Client: The site on Protein obstructor-E from Thoracicalcarea mixes aromatic rings with charged side chains and backbone groups. How does a binder cover the greasy parts while satisfying the polar ones?

The target is: MTAAQTTVFAALLATAAAQLSGCEYSEGVQTYPDPTSCDQYYKCTNGTLTQERCENGLLYSGTGAVHEHCAYYWNVDCGDRPNELKASRDGGACPYSFGLFPSGEGCTDYFVKCAYGQPQPELCAEGLAYDERTHSCNWPDLLPECSVGDAEQLVGYSCPEKIPASSASLRFGQFPRFATGQCDRLVTCVNYYPRLTRCEEGTAVDENSLTCVDAALVPGCGYQ

The starting minibinder is: MIRRYQLGDFYLIKEDGKYQMVNKNNELIFSADSYSEVERKLLDKEPHLIAALTLKMREIEFDR

Computed backbone of the complex, before any changes:
């Protein structure tokens, strides 16, 4: 209590002459960190001050929020603020009310997005697998849980063991590139792991350069 | 927003969907209007950097 009172008093010192603990502005929304807890903050709404708490699994961010003014814990630097995120919440598919969680063991192309304690399966972009270390999807060759075979299944392409010396694929150095026959897909092989990349809308694979060019320049690929 | 990616002794600068490759003295090597154009110009002008660009592709692709 004393730390919270001190912080509220200090945060409003600029207005203390006219009103104690009031908001600086009579309109709009402003938020301020609570120095006693990383998952709490003060909010002024049209001149009315309230103390707020982030949903379970989130911390006050001020910017880049996932929900209200709060972001996933891995995206927040609490600094000197105590982190009150409780890891002991029981049960279910959502260890926290908000969060991103693996769908299972191994190399998988989906994860569980939790909001309000409700799990929702989410697919990674094509050719990617969920990386719990970064809470994001990533290329399988970067993930220790992913084998070359896992990457081949996710991408639908197997990197060749032998490449003719005159092949355009070898212009890309130690990471050769291949066309798949589809207008918008290229594969780069990194240590025999296929990495799928997609051409941007309006572009298509040029098999001479193995890069994306204006789709109008590629026979049979001229439409978005 | 301006993003900067190191490629050996060079830097690739991305701003508003456009690209500039500069050396360590900030001298312009080329400009490009797309990631694919960066690849083609690197293959033409500085082919030894294409592998380094490939390793950065995830960062660059997701910053689009």
């Amino acid at each position: 209590m004393t730390a919270a009172q001190t912080t509220v008093f200090a945060a409003l010192l600029a207005t203390a002459a006219a009103q104690l603990s009031g908001c600086e502005y009579s309109e709009g929304v402003q938020t301020y960190p609570d120095p006693t807890s990383c998952d709490q903050y003060y909010k002024c709404t049209n001149g009315t001050l309230t103390q707020e708490r982030c949903e379970n699994g989130l911390l006050y961010s001020g910017t880049g929020a996932v929900h209200e003014h709060c972001a996933y814990y891995w995206n927040v630097d609490c600094g000197d603020r105590p982190n009150e995120l409780k890891a002991s919440r029981d049960g279910g598919a959502c260890p926290y009310s908000f969060g991103l969680f693996p769908s299972g063991e191994g190399c998988t192309d989906y994860f569980v997005k939790c909001a309000y304690g409700q799990p929702q399966p989410e697919l990674c972009a094509e050719g990617l697998a969920y990386d719990e270390r970064t809470h994001s999807c990533n290329w399988p060759d970067l993930l220790p849980e992913c084998s070359v075979g896992d990457a081949e299944q996710l991408v639908g392409y197997s990197c060749p063991e032998k490449i003719p010396a005159s092949s355009a694929s070898l212009r890309f150095g130690q990471f050769p590139r291949f066309a798949t026959g589809q207008c918008d897909r290229l594969v780069t092989c990194v240590n025999y792991y296929p990495r799928l990349t997609r051409c941007e809308e309006g572009t298509a694979v040029d098999e001479n350069s193995l890069t994306c060019v204006d789709a109008a320049l590629v026979p049979g690929c001229g439409y978005q | 927003m301006i993003r900067r990616y190191q490629l050996g002794d060079f830097y690739l600068i991305k701003e508003d969907g456009k690209y500039q490759m500069v050396n360590k003295n900030n001298e312009l090597i080329f400009s490009a209007d797309s990631y694919s154009e960066v690849e083609r110009k690197l293959l033409d002008k500085e082919p030894h950097l294409i592998a380094a660009l490939t390793l950065k592709m995830r960062e660059i692709e997701f910053d689009r």

Consultant: All structures and binding outcomes here are computed, not measured. The binder has 64 residues, so higher numbers belong to the target. Its first helix makes polar contacts with R177, T211 and C212, while its second lies across F172, F175 and W139. Each round is compared with the parent sequence, the best design so far.

Client: Take L43K/L55R. L43 rests on R171 and F172, and L55 on F175. Is this variant an improvement over the parent sequence?

Consultant: No, it's a large predicted step backward, with no reliable binding mode. Charges probably suit these aromatic surfaces poorly, though the two mutations can't be judged separately.

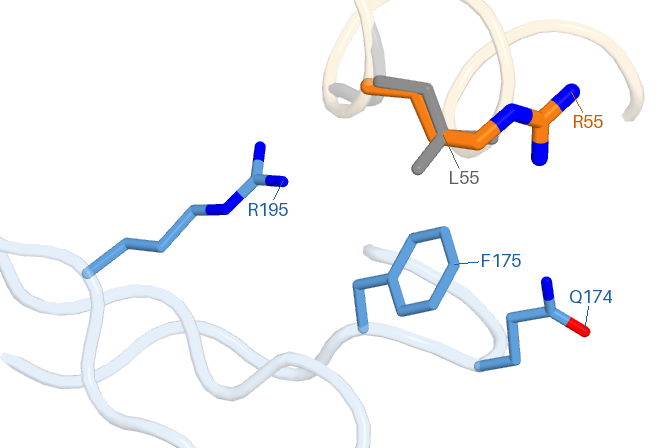
L55R is overlaid on the parent's pose near Q174, F175 and R195, with the old side chain gray, the new orange and target residues blue. These views use one predicted model apiece and draw its polar contacts as dashes; only those that persist from model to model count as bonds in the text.

Client: M57 lies against W139. Does M57N hold on to the target more tightly?

Consultant: Seemingly not; its predicted grip stays similar. Asparagine only grazes W139 and T197, and E39 loses contact with T211. The methionine's packing apparently contributes little, but the parent stays.

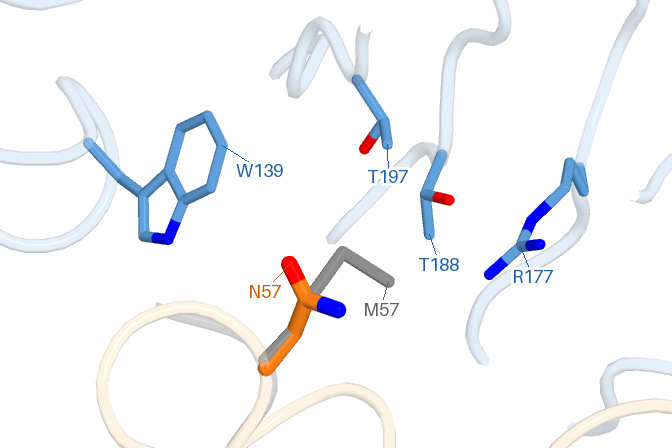
M57N is shown with target W139 and T197.

Client: L43Y/R58N replaces the leucine on R171 and F172, plus an arginine that hydrogen-bonds to N138 and the C137 backbone and touches W139. Would swapping to it improve our hit?

Consultant: No, a major setback is predicted. No dependable pose emerges. Tyrosine may crowd position 43, but either mutation could be responsible.

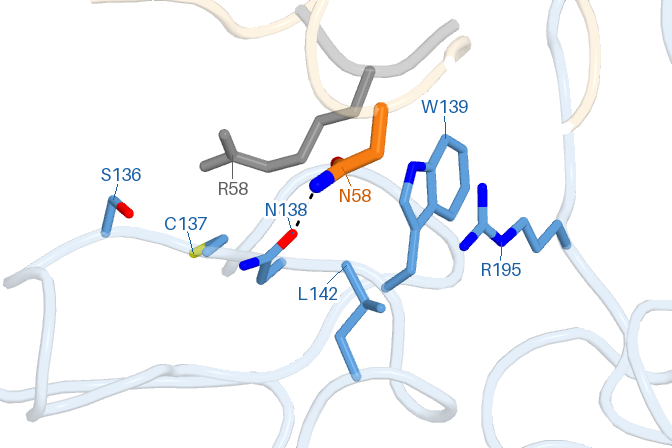
R58N is shown with target C137, N138 and W139.

Client: E39 forms a salt bridge with R177 and touches T211, while E61 has no steady partner. Tell me whether E39K/E61D affects binding.

Consultant: It seems to: predicted binding weakens sharply, and the placement becomes uncertain. Repulsion between lysine and R177 is plausible, although E61D could contribute.

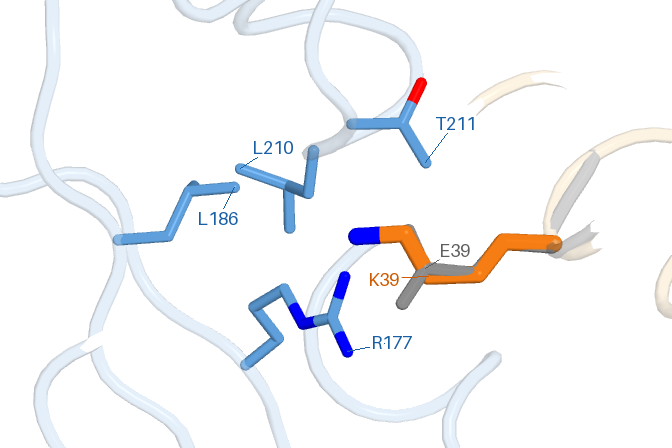
E39K is overlaid on the parent's pose near target R177 and T211.

Client: S36 sits against C212 and hydrogen-bonds to its backbone. How does S36L stack up against the parent sequence?

Consultant: Far behind it in the predictions, without a convincing complex. Leucine has no hydroxyl for that bond and is probably too bulky so near the target's backbone.

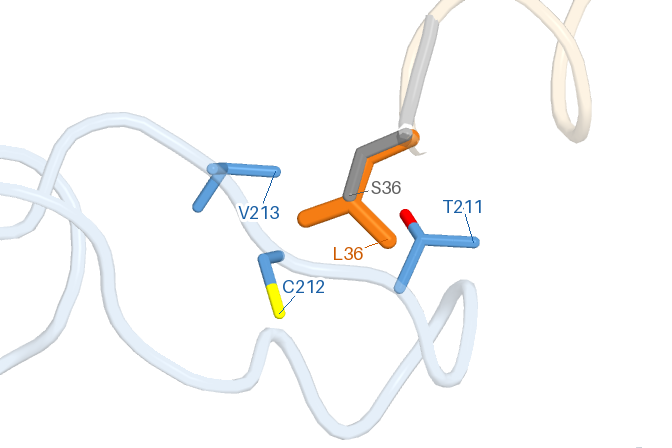
S36L is overlaid on the parent's pose near target T211, C212 and V213.

Client: S36P/R58E changes that serine on C212 and the arginine on C137, N138 and W139. Is it an improvement?

Consultant: No, it's a big computed step backward, and the pose is unresolved. Proline removes the hydroxyl and constrains the backbone, while glutamate reverses a charge. Either might matter.

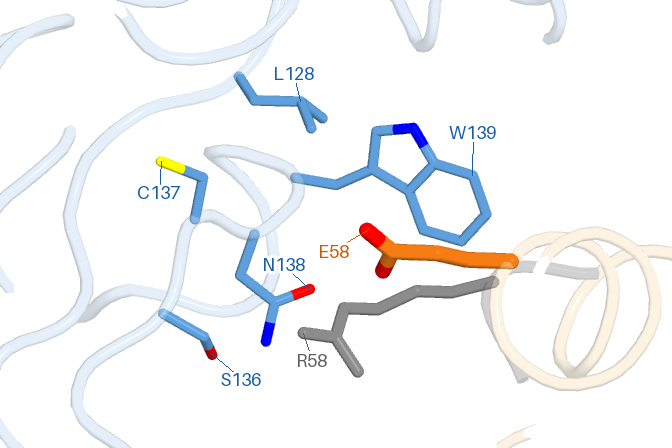
R58E is overlaid on the parent's pose near target C137, N138 and W139.

Client: E39K/R58N alters the partners of R177 and N138 together. Does it hold on more tightly?

Consultant: Seemingly not; its modelled grip loosens greatly, leaving no trustworthy pose. Both variants containing E39K fare badly, which fits repulsion from R177 without isolating it.

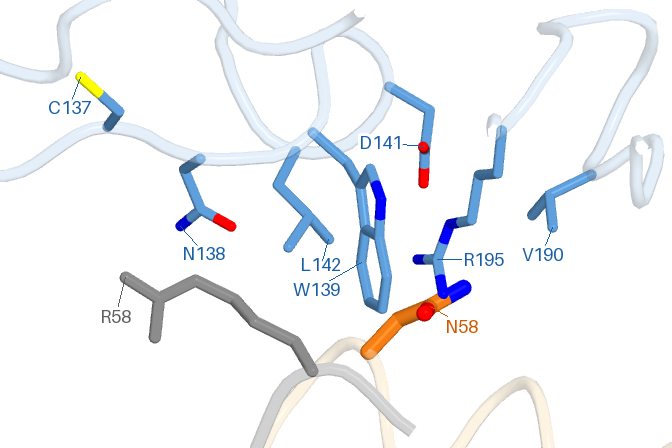
R58N is overlaid on the parent's pose near target N138, W139 and D141.

Client: A51 touches Q174 and F175. Would swapping to A51N improve our hit?

Consultant: Yes, a predicted improvement, so A51N enters the parent sequence. Asparagine keeps both contacts and adds a hydrogen bond to the Q174 backbone, the likely source of the gain. Elsewhere, R58 reaches L142 and E39 leaves T211.

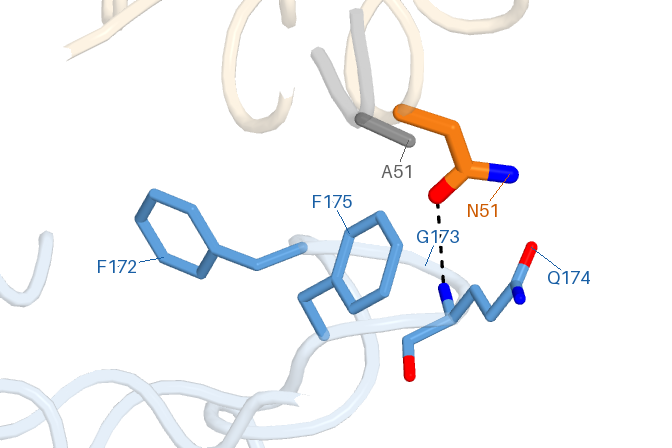
A51N is shown with target Q174 and F175.

Client: Tell me whether N51L, replacing that new partner of the Q174 backbone, affects binding.

Consultant: It seems to: computed binding weakens greatly, with no settled pose. Leucine can't make the hydrogen bond, but neither can alanine, so its branched bulk probably fits poorly too.

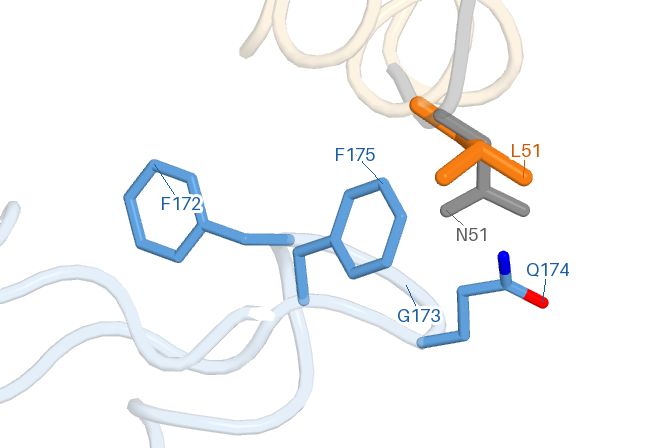
N51L is shown with target G173, Q174 and F175.

Client: With N51 in place, how does S36L, at the serine bonded to C212, stack up?

Consultant: Far behind the parent again, with no reliable pose predicted. The bond at position 51 apparently can't compensate for losing this small polar residue.

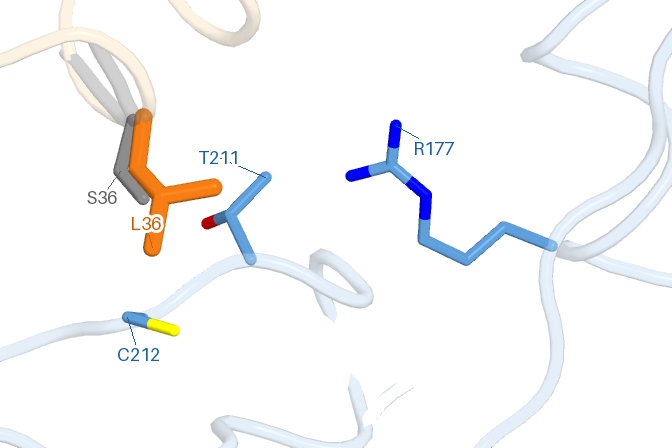
S36L is overlaid on the parent's pose near target R177, T211 and C212.

Client: L55 touches F175, and R58 now bonds to N138 and lies against W139 and L142. Is L55V/R58G an improvement?

Consultant: Yes, a predicted improvement, and both mutations carry forward. Valine still meets F175, glycine hardly reaches W139, and binder R64 gains hydrogen bonds to S136 and N138. Removing one arginine may make room for the other, though this round doesn't separate the mutations.

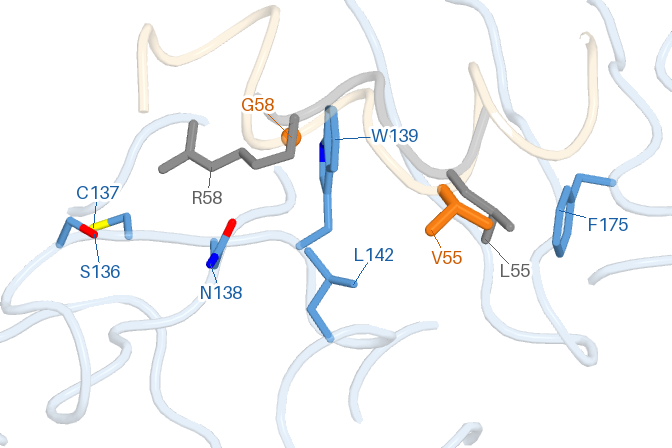
L55V/R58G is shown with target S136, N138, W139 and F175.

Client: F62 leans on L128 and W139. Does F62L hold on more tightly?

Consultant: Seemingly not; its predicted grip loosens. Leucine keeps those neighbors and adds N138, but R64 loses its bonds to S136 and N138. The ring may help position the binder's tail.

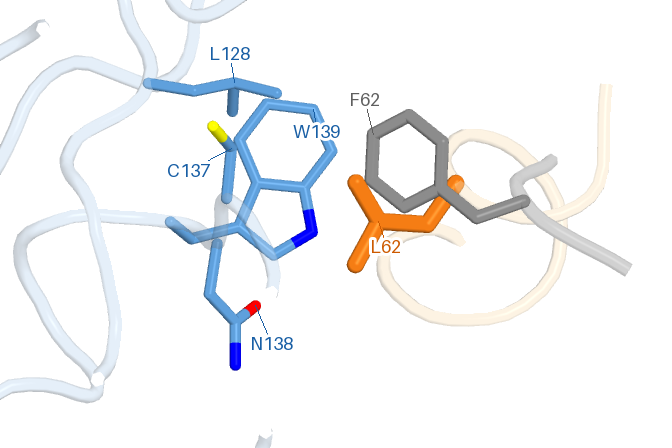
F62L is shown with target L128, N138 and W139.

Client: I50 rests on F172. Would swapping to I50L improve our hit?

Consultant: No, it's a large predicted setback. Leucine still touches F172, but the bonds from N51 to Q174 and from R64 to N138 disappear. Isoleucine's shape may set how the whole helix sits.

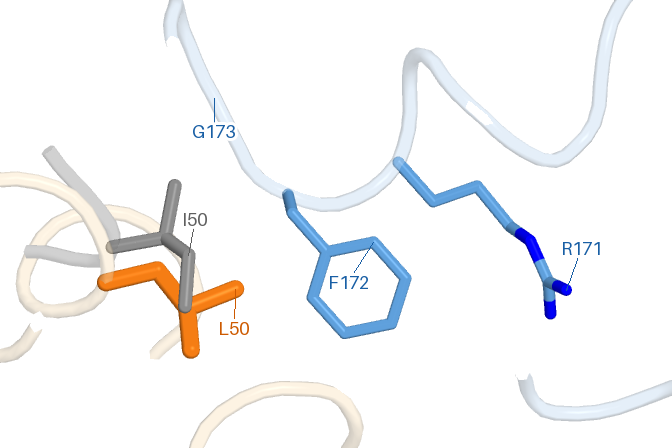
I50L is shown with target R171, F172 and G173.

Client: T54 contacts F175, and its backbone bonds to R195. Tell me whether T54I affects binding.

Consultant: It seems to: modelled binding weakens. Isoleucine retains both interactions and reaches F172, but N51 loses its bond to Q174. The extra bulk may nudge the helix aside.

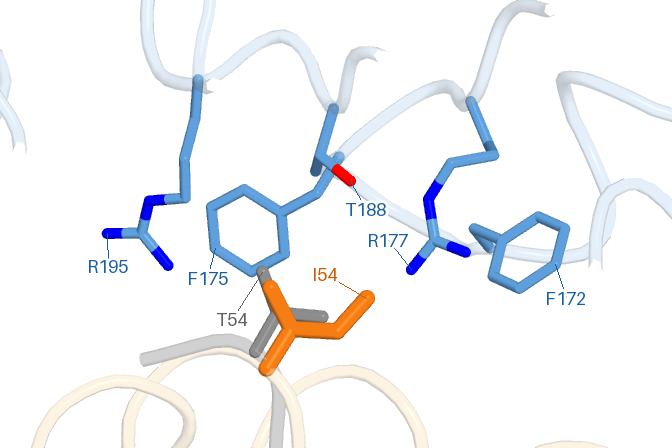
T54I is shown with target F172, F175 and R195.

Client: In the current parent sequence, E61 touches W139. How does E61F stack up?

Consultant: Ahead of it in the predictions, so E61F is kept. Phenylalanine contacts both W139 and T197, and its ring probably suits the tryptophan better than a carboxylate does.

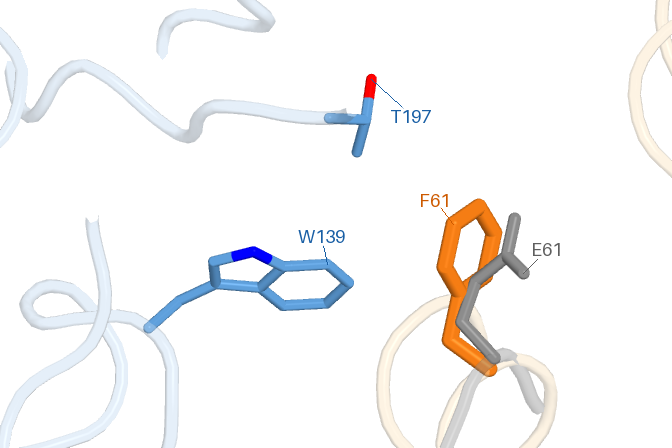
E61F is shown with target W139 and T197.

Client: V55 sits on F175. Is restoring leucine with V55L an improvement?

Consultant: No, it's predicted to be on par, and valine stays. Leucine meets F175 as well. Their similar showing suggests that R58G accounts for the earlier paired gain.

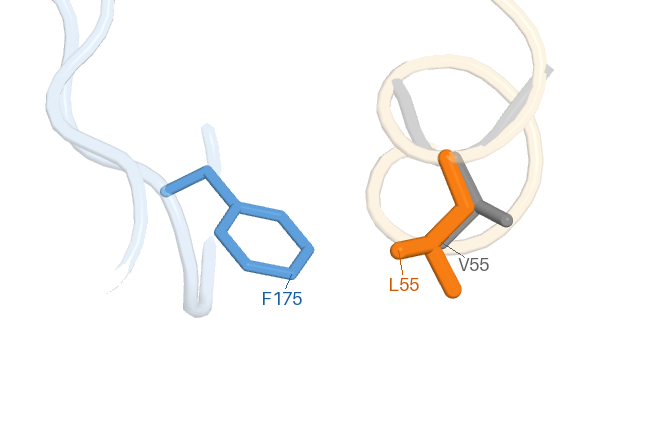
V55L is shown with target F175.

Client: T54 still rests against F175. Does T54L hold on more tightly?

Consultant: Seemingly not; its computed grip loosens. Leucine adds F172 with nothing lost, so the contacts don't explain the decline. As with isoleucine, a larger nonpolar group may fit less well than threonine.

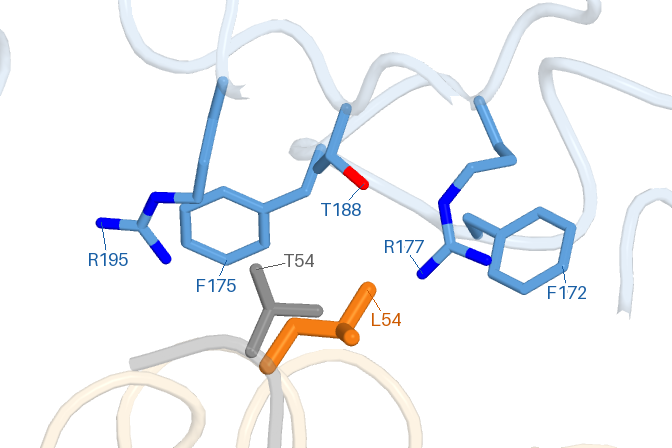
T54L is shown with target F172 and F175.

Client: L43 now touches F172, and F62 touches W139. Would swapping to L43K/F62M improve our hit?

Consultant: No, a severe setback is predicted, with no credible pose. Lysine beside F172 is again a suspect, but losing the ring at position 62 may also hurt.

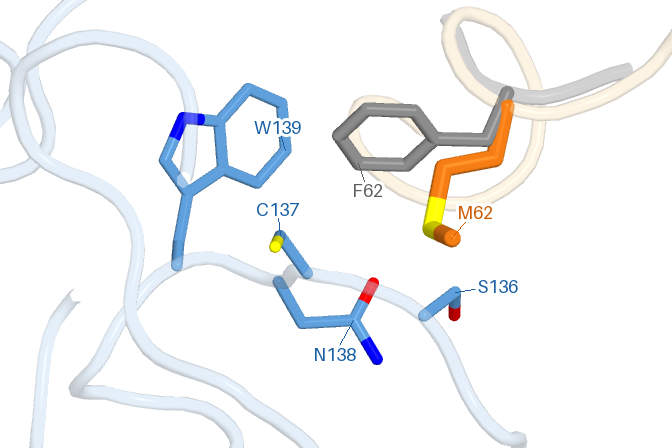
F62M is overlaid on the parent's pose near target N138 and W139.

Client: Which design ranks best overall?

Consultant: The A51N/L55V/R58G/E61F variant, which has a confidently modelled interface and is predicted to bind far better than the start.

Its sequence is: MIRRYQLGDFYLIKEDGKYQMVNKNNELIFSADSYSEVERKLLDKEPHLINALTVKMGEIFFDR

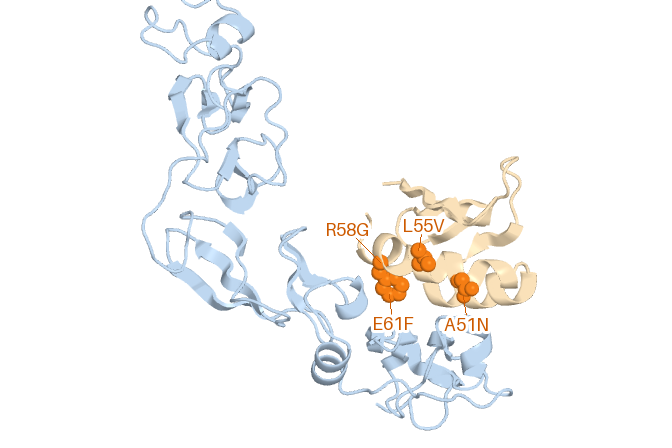
The whole final complex shows the target in pale blue, the binder in pale orange and the side chains that differ from the start as orange spheres.

Client: So what does this target want from a binder?

Consultant: The predictions favor closely fitted nonpolar side chains on its rings: L43 and I50 on F172, valine or leucine at 55 on F175, and phenylalanines at 61 and 62 on W139. Threonine is preferred at 54, while 57 tolerates methionine or asparagine.

Around that core, they favor small polar residues at the target's backbone, with S36 at C212 and N51 at Q174. E39 pairs with R177, and R40, never varied here, bonds to T211 and C212. Glycine at 58 appears to let R64 reach S136 and N138.

They disfavor leucine at 36, 50, 51 or 62, and leucine or isoleucine at 54, so a greasy side chain is not enough without the shape to match. Positive charge at 39, 43 or 55 also looks worth avoiding, although that evidence comes only from paired mutations.